A binder for this site on the Mesorhizobium multi-ubiquitin domain-containing protein has to cover exposed phenylalanine and proline rings while accommodating the charged side chains around them. The rings favor nonpolar partners, whereas the charges need water or complementary polar groups.

Target sequence: MSGKYEFRYGDTKVDSDQEFMTGAQIKAAIKTLVPAFDPSQDLVLEGRGNDADQVITDDQSVDLSHKHGGPKQFFSRPPTNFGGRA

Starting binder sequence: SLEEDREAERRHHRQLSRLEGYLVYYRQINRAQGGTNPEILKAIRDLEAQVAEYRAKIESVQARIRAAQ

Structure prediction before any mutation:
Amino acid sequence: MSGKYEFRYGDTKVDSDQEFMTGAQIKAAIKTLVPAFDPSQDLVLEGRGNDADQVITDDQSVDLSHKHGGPKQFFSRPPTNFGGRA
Amino acid sequence: SLEEDREAERRHHRQLSRLEGYLVYYRQINRAQGGTNPEILKAIRDLEAQVAEYRAKIESVQARIRAAQ
């Protein structure tokens, strides 16, 4: 069943019943659809227009509404800060 | 649709460019540190896998675009 909100991870659409999801919740939802997903990588929200890409922390809340153009687009990248290694 | 595929192709090329830049950066760090840091080696392997993934996505979407024209 499709939710009221959606986002994309790569080419995968992920439906949500929640308007706001944390980074941890987004990762969990991605993992259910993309078994190879590595949650230890940084989750990055793609910037639109001139906006910079933004790393989403596990505690950070993301608004999934489409108020400013279609579904949000996420991708993964390796961590860029090795000082806090996991 | 053809319009959706053209947009996907642009996204894939943009992402591939980012990944290739990260890969160059991590390979430079790896060389400077002597090639023994397991976190950097893992990052390189992950980036190489993502590069391969996006190259395959571009090839696939280009084939769909050709078939639709």
């Amino acid at each position: 069943m499709s939710g009221k909100y959606e986002f994309r991870y790569g080419d995968t659409k992920v439906d949500s019943d929640q308007e706001f999801m944390t980074g941890a919740q987004i990762k969990a939802a991605i993992k259910t659809l993309v078994p190879a997903f590595d949650p230890s990588q940084d989750l990055v929200l793609e910037g639109r227009g001139n906006d910079a890409d933004q790393v989403i922390t596990d505690d950070q809340s993301v608004d999934l509404s489409h108020k400013h153009g279609g579904p949000k687009q996420f991708f993964s990248r390796p961590p860029t800060n090795f000082g806090g290694r996991a | 649709s053809l319009e959706e595929d053209r947009e996907a192709e642009r996204r894939h090329h943009r992402q591939l460019s980012r990944l290739e830049g990260y890969l160059v950066y991590y390979r430079q760090i790896n060389r400077a540190q002597g090639g023994t840091n397991p976190e950097i080696l893992k990052a390189i392997r992950d980036l190489e896998a993502q590069v391969a993934e996006y190259r395959a996505k571009i090839e696939s979407v280009q084939a769909r675009i050709r078939a639709a024209q």

The binder is a 69-residue miniprotein that meets the target with two helices. All structures and binding changes are computed predictions, not measurements. Each variant carries one substitution and is compared with the template, the best design up to that point.

## Variant 1: R18W

The binder is altered by R18W in helix 1, and its predicted grip on the target loosens. R18 forms salt bridges with target E46 and D53 and lies against target F75. Tryptophan cannot pair with those charges, a likely cause of the loss, and the variant has no reliably modelled binding mode.

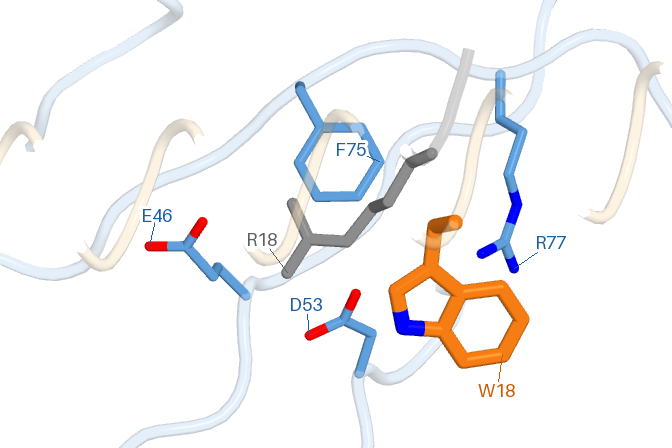
R18W is shown with the old side chain in gray, the new one in orange and target E46, D53, F75 and R77 in blue. Dashes in these pictures mark polar contacts in a single prediction; a bond that most other predictions lack is treated as absent in the text.

## Variant 2: R18Y

Relative to the template, R18Y makes a poorer predicted binder, again with an uncertain placement. Neither aromatic residue replaces arginine, which suggests that the acidic pair on the target calls for a positive charge here.

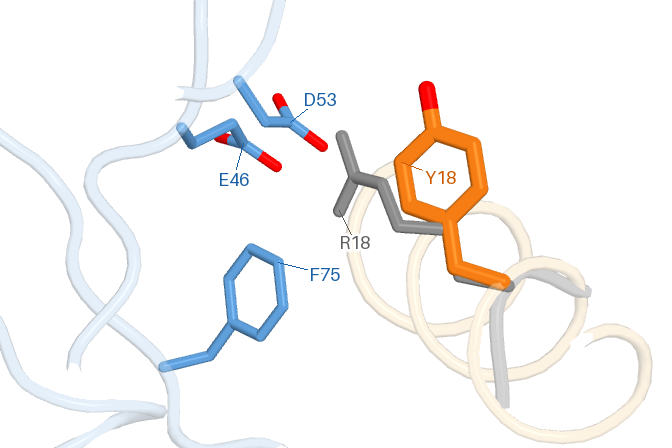
R18Y is overlaid on the earlier design's pose, beside target E46, D53 and F75.

## Variant 3: Y22A

Carrying Y22A in helix 1, the binder is impaired in predicted binding. Y22 both rests against target R77 and hydrogen-bonds to it. A methyl side chain probably supplies neither interaction, although the new complex is too uncertain to inspect.

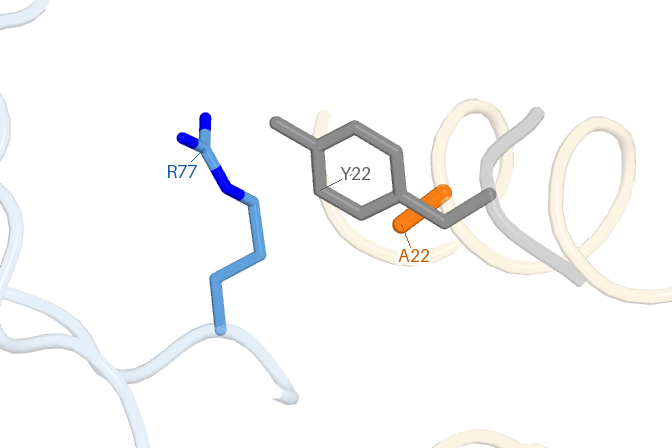
Y22A is shown beside target R77.

## Variant 4: Y22L

For Y22L, predicted affinity is compromised, and no dependable pose emerges. Leucine offers nonpolar bulk without a ring or hydroxyl, so bulk alone appears insufficient opposite target R77.

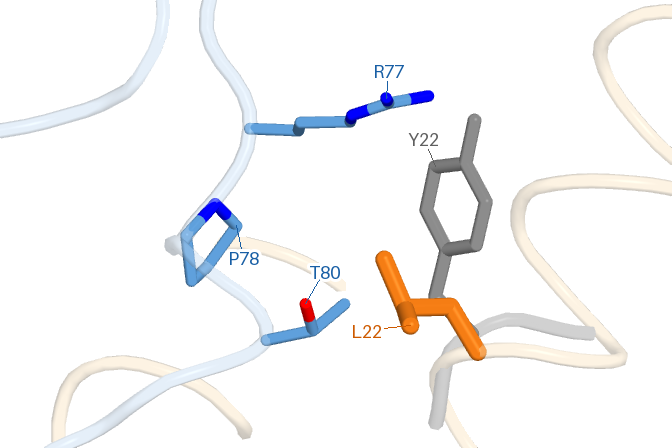
Y22L is shown with target R77, P78 and T80.

## Variant 5: L19F

With L19F in helix 1, the modelled grip tightens greatly. L19 has no consistent contact with the target, whereas F19 meets target F75 on a strand. The larger side chain probably spans a gap and lets the two rings shield each other from water. L19F is carried forward.

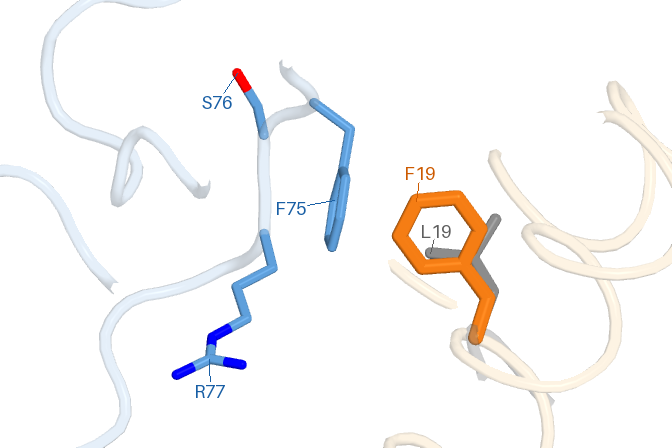
L19F is shown with target F75, S76 and R77.

## Variant 6: D46E

Relative to the new template, D46E in helix 2 makes a poorer predicted binder. Binder D46 hydrogen-bonds to target Q41, but the longer glutamate only grazes target Q41 and P78. Binder Y26 also loses its bond to the target P79 backbone, while binder R18 and Y22 gain contacts with target D53. Since charge is conserved, the extra length is the likely fault.

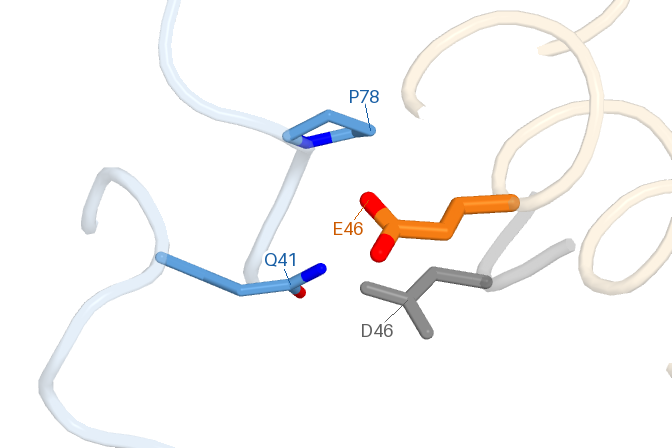
D46E is shown near target Q41 and P78.

## Variant 7: Q33A

Carrying Q33A in helix 1, the binder is essentially unchanged in predicted binding. Neither residue makes a persistent target contact in this background, consistent with the neutral result. The template keeps Q33.

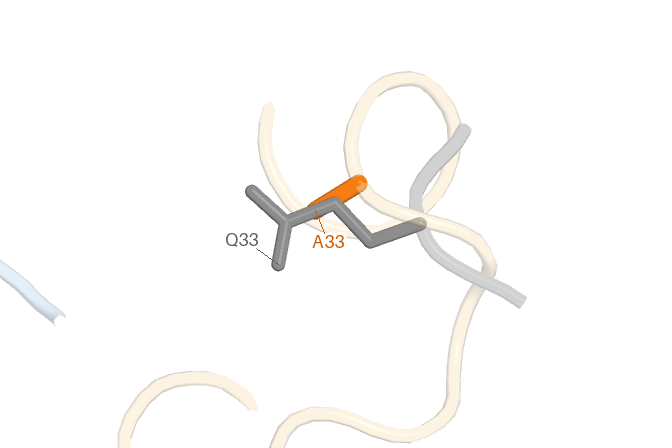
Q33A is shown with no target residue near enough to draw.

## Variant 8: Y26I

For Y26I in helix 1, computed affinity is about the same. Y26 hydrogen-bonds to the target backbone at P78 and P79 and covers target P78, T80 and F82, of which isoleucine retains only F82. Binder Y22 trades its bond to target R77 for one to the P78 backbone and gains contact with T80, while binder R14 loses its salt bridge to target E46. The new Y22 contacts may offset the losses. The substitution is not retained.

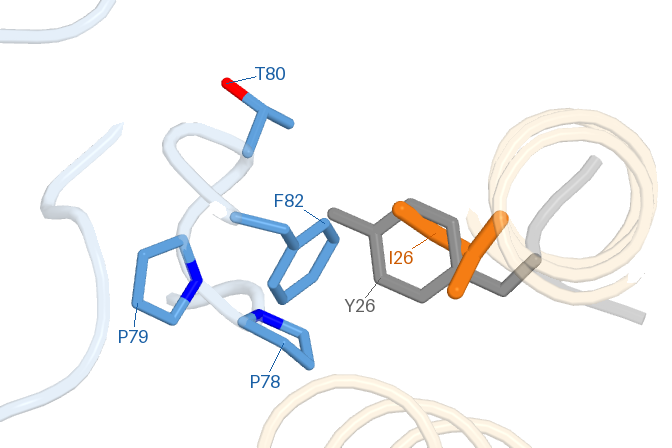
Y26I is shown with target P78, P79, T80 and F82.

## Variant 9: Y22S

The binder is altered by Y22S, and its predicted grip loosens sharply, leaving no trustworthy pose. Serine keeps a hydroxyl but is presumably too short to reproduce either of tyrosine's interactions with target R77.

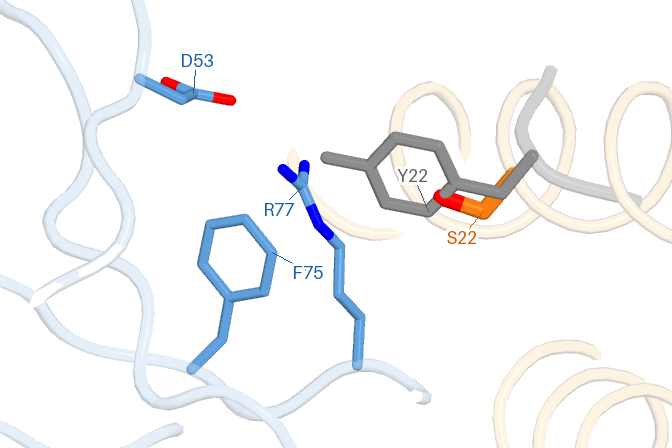
Y22S is shown with target D53, F75 and R77.

## Variant 10: F19W

Relative to the template, F19W makes a poorer predicted binder. Tryptophan keeps the contact with target F75 and adds target R77, and binder R18 gains packing against target D53. These additions do not explain the decline, though the larger indole may fit less comfortably. F19 stays.

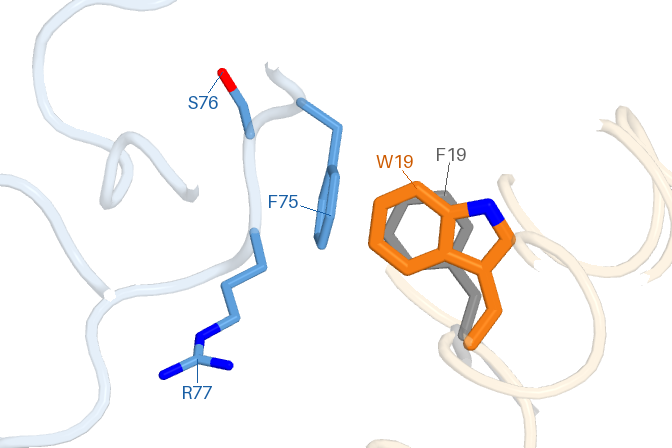
F19W is shown beside target F75, S76 and R77.

## Variant 11: D46N

Carrying D46N, the binder is effectively unchanged in modelled binding. Asparagine preserves the hydrogen bond to target Q41 and also touches target P78. Together with D46E, this suggests that length and hydrogen bonding matter more here than charge. The template keeps D46.

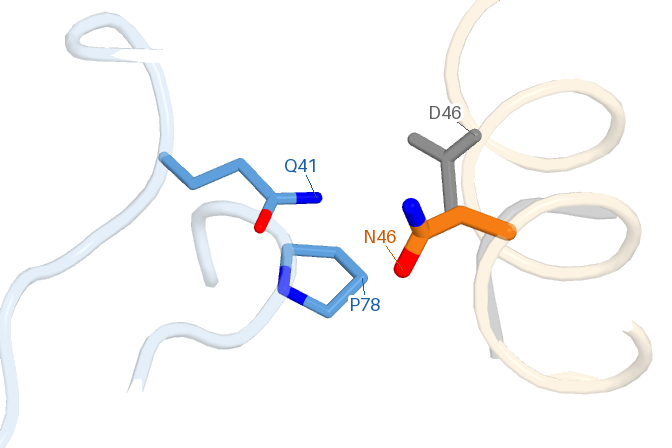
D46N is shown with target Q41 and P78.

## Variant 12: E39D

For E39D in helix 2, expected affinity is essentially unaltered. Both acidic side chains lie against target F82, so this contact seems to tolerate shortening. E39 remains in the template.

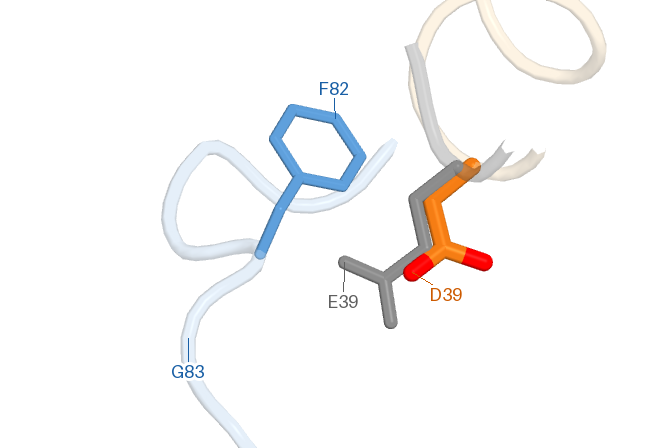
E39D is shown near target F82 and G83.

## Variant 13: Y22A with F19 present

When Y22A is made in the F19 template, the predicted grip loosens greatly. The hydrogen bond and packing with target R77 disappear, and alanine finds no lasting contact of its own. The favorable ring at binder position 19 evidently does not make Y22 dispensable.

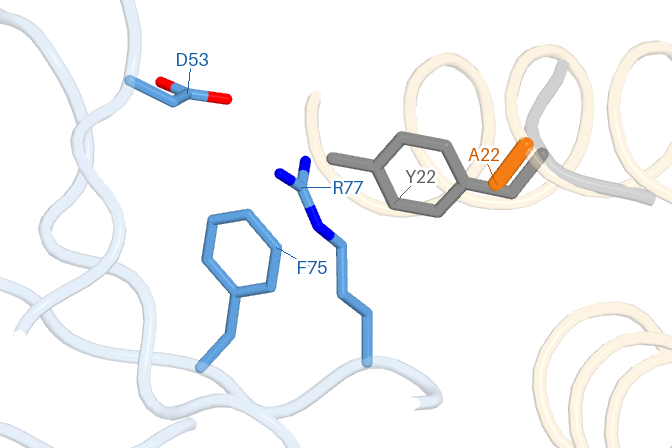
Y22A is shown with target D53, F75 and R77.

## Variant 14: Y26F

Relative to the template, Y26F makes a better predicted binder. Removing the hydroxyl sacrifices the hydrogen bonds to the target P78 and P79 backbone, but the ring still covers target P78, T80 and F82. Those bonds may not repay the cost of stripping water from the hydroxyl. Isoleucine also lacks that group but covers less of the patch, which could explain why it brings no gain. Y26F is carried forward.

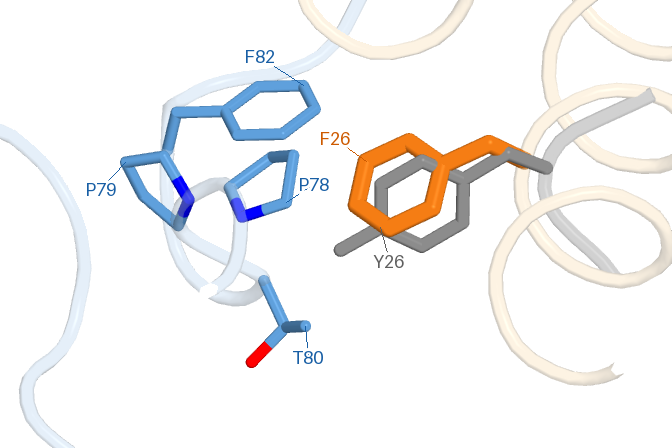
Y26F is shown beside target P78, P79, T80 and F82.

## Variant 15: E39V

Carrying E39V, the binder is about unchanged in predicted binding. Valine only brushes target F82, against which glutamate rests. Neither the charge nor close contact seems important at this position, and the substitution is not kept.

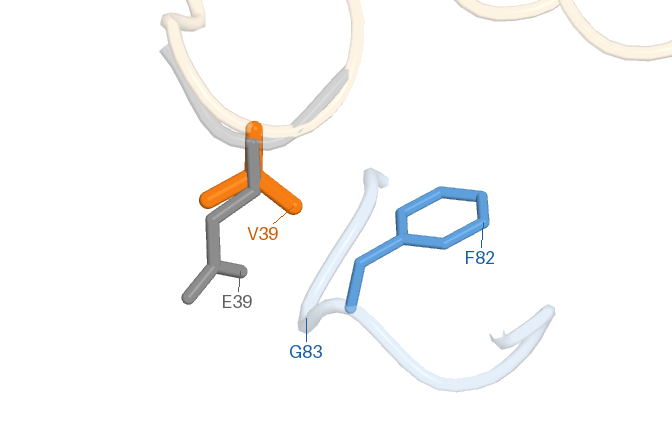
E39V is shown with target F82 and G83.

## Variant 16: Q15L

For Q15L in helix 1, predicted affinity is greatly improved. Glutamine contacts only target F75, whereas leucine fits against target G10, Q73 and F75. Binder R11 gains packing with target R8 and Q73, as does binder R14 with target E46. Target D38 loses both a salt bridge with binder K42 and an unfavorable approach to binder D46. Replacing a polar amide with a branched hydrocarbon probably seats this part of the helix more snugly. Q15L is carried forward.

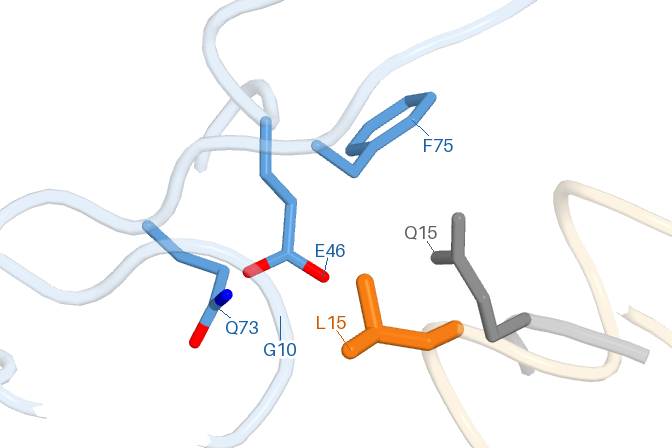
Q15L is shown with target G10, E46, Q73 and F75.

## Variant 17: L47V

The binder is altered by L47V in helix 2, and its modelled grip stays much as it was. The smaller valine still reaches target P78, which appears sufficient, although binder L15 loses contact with target G10. The template keeps L47.

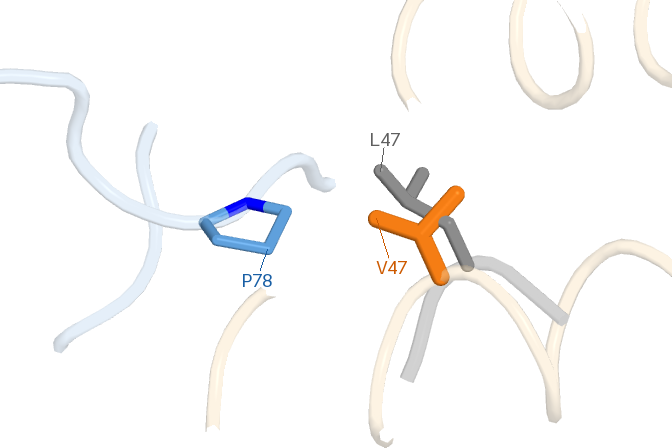
L47V is shown beside target P78.

## Variant 18: F19Q

Relative to the template, F19Q makes a far poorer predicted binder. Glutamine exchanges the ring contact with target F75 for a hydrogen bond to the target S76 backbone. Binder Q50 gains a bond to target Q41 and binder R18 gains packing with target D53, while binder R14 loses packing with target E46. The added polar contacts apparently cannot replace the aromatic one, and F19 stays.

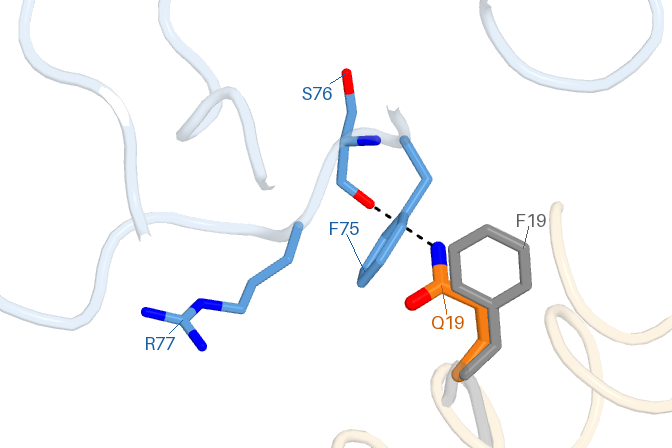
F19Q is shown with target F75, S76 and R77.

## Final design and site preferences

The best design combines Q15L, L19F and Y26F. Its interface is confidently modelled, and it is predicted to bind far better than the starting binder.

Final sequence: SLEEDREAERRHHRLLSRFEGYLVYFRQINRAQGGTNPEILKAIRDLEAQVAEYRAKIESVQARIRAAQ

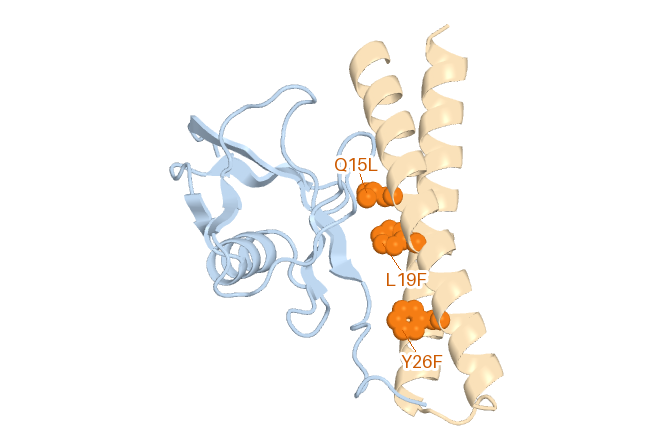
The final complex is shown with the target in pale blue, the binder in pale orange and the side chains that differ from the start as orange spheres.

The predictions favor an interface carried by binder positions 15, 18, 19, 22 and 26, along one face of helix 1. Leucine at 15 and phenylalanine at 19 cover target F75, and phenylalanine at 26 covers target P78, T80 and F82. The target's charges are met by arginine at 18, which pairs with E46 and D53, and by tyrosine at 22, which lies against R77 and, in the final model, hydrogen-bonds to both R77 and D53.

On helix 2, the predictions favor a short polar residue, aspartate or asparagine, at position 46 opposite target Q41, while positions 39 and 47 tolerate the substitutions tried. They disfavor tryptophan or tyrosine at 18, small or aliphatic residues at 22, glutamate at 46, and either a polar amide or a larger ring at 19. Overall, they reward nonpolar side chains of the right size over additional hydrogen bonds, provided that binder R18 and Y22 remain in place.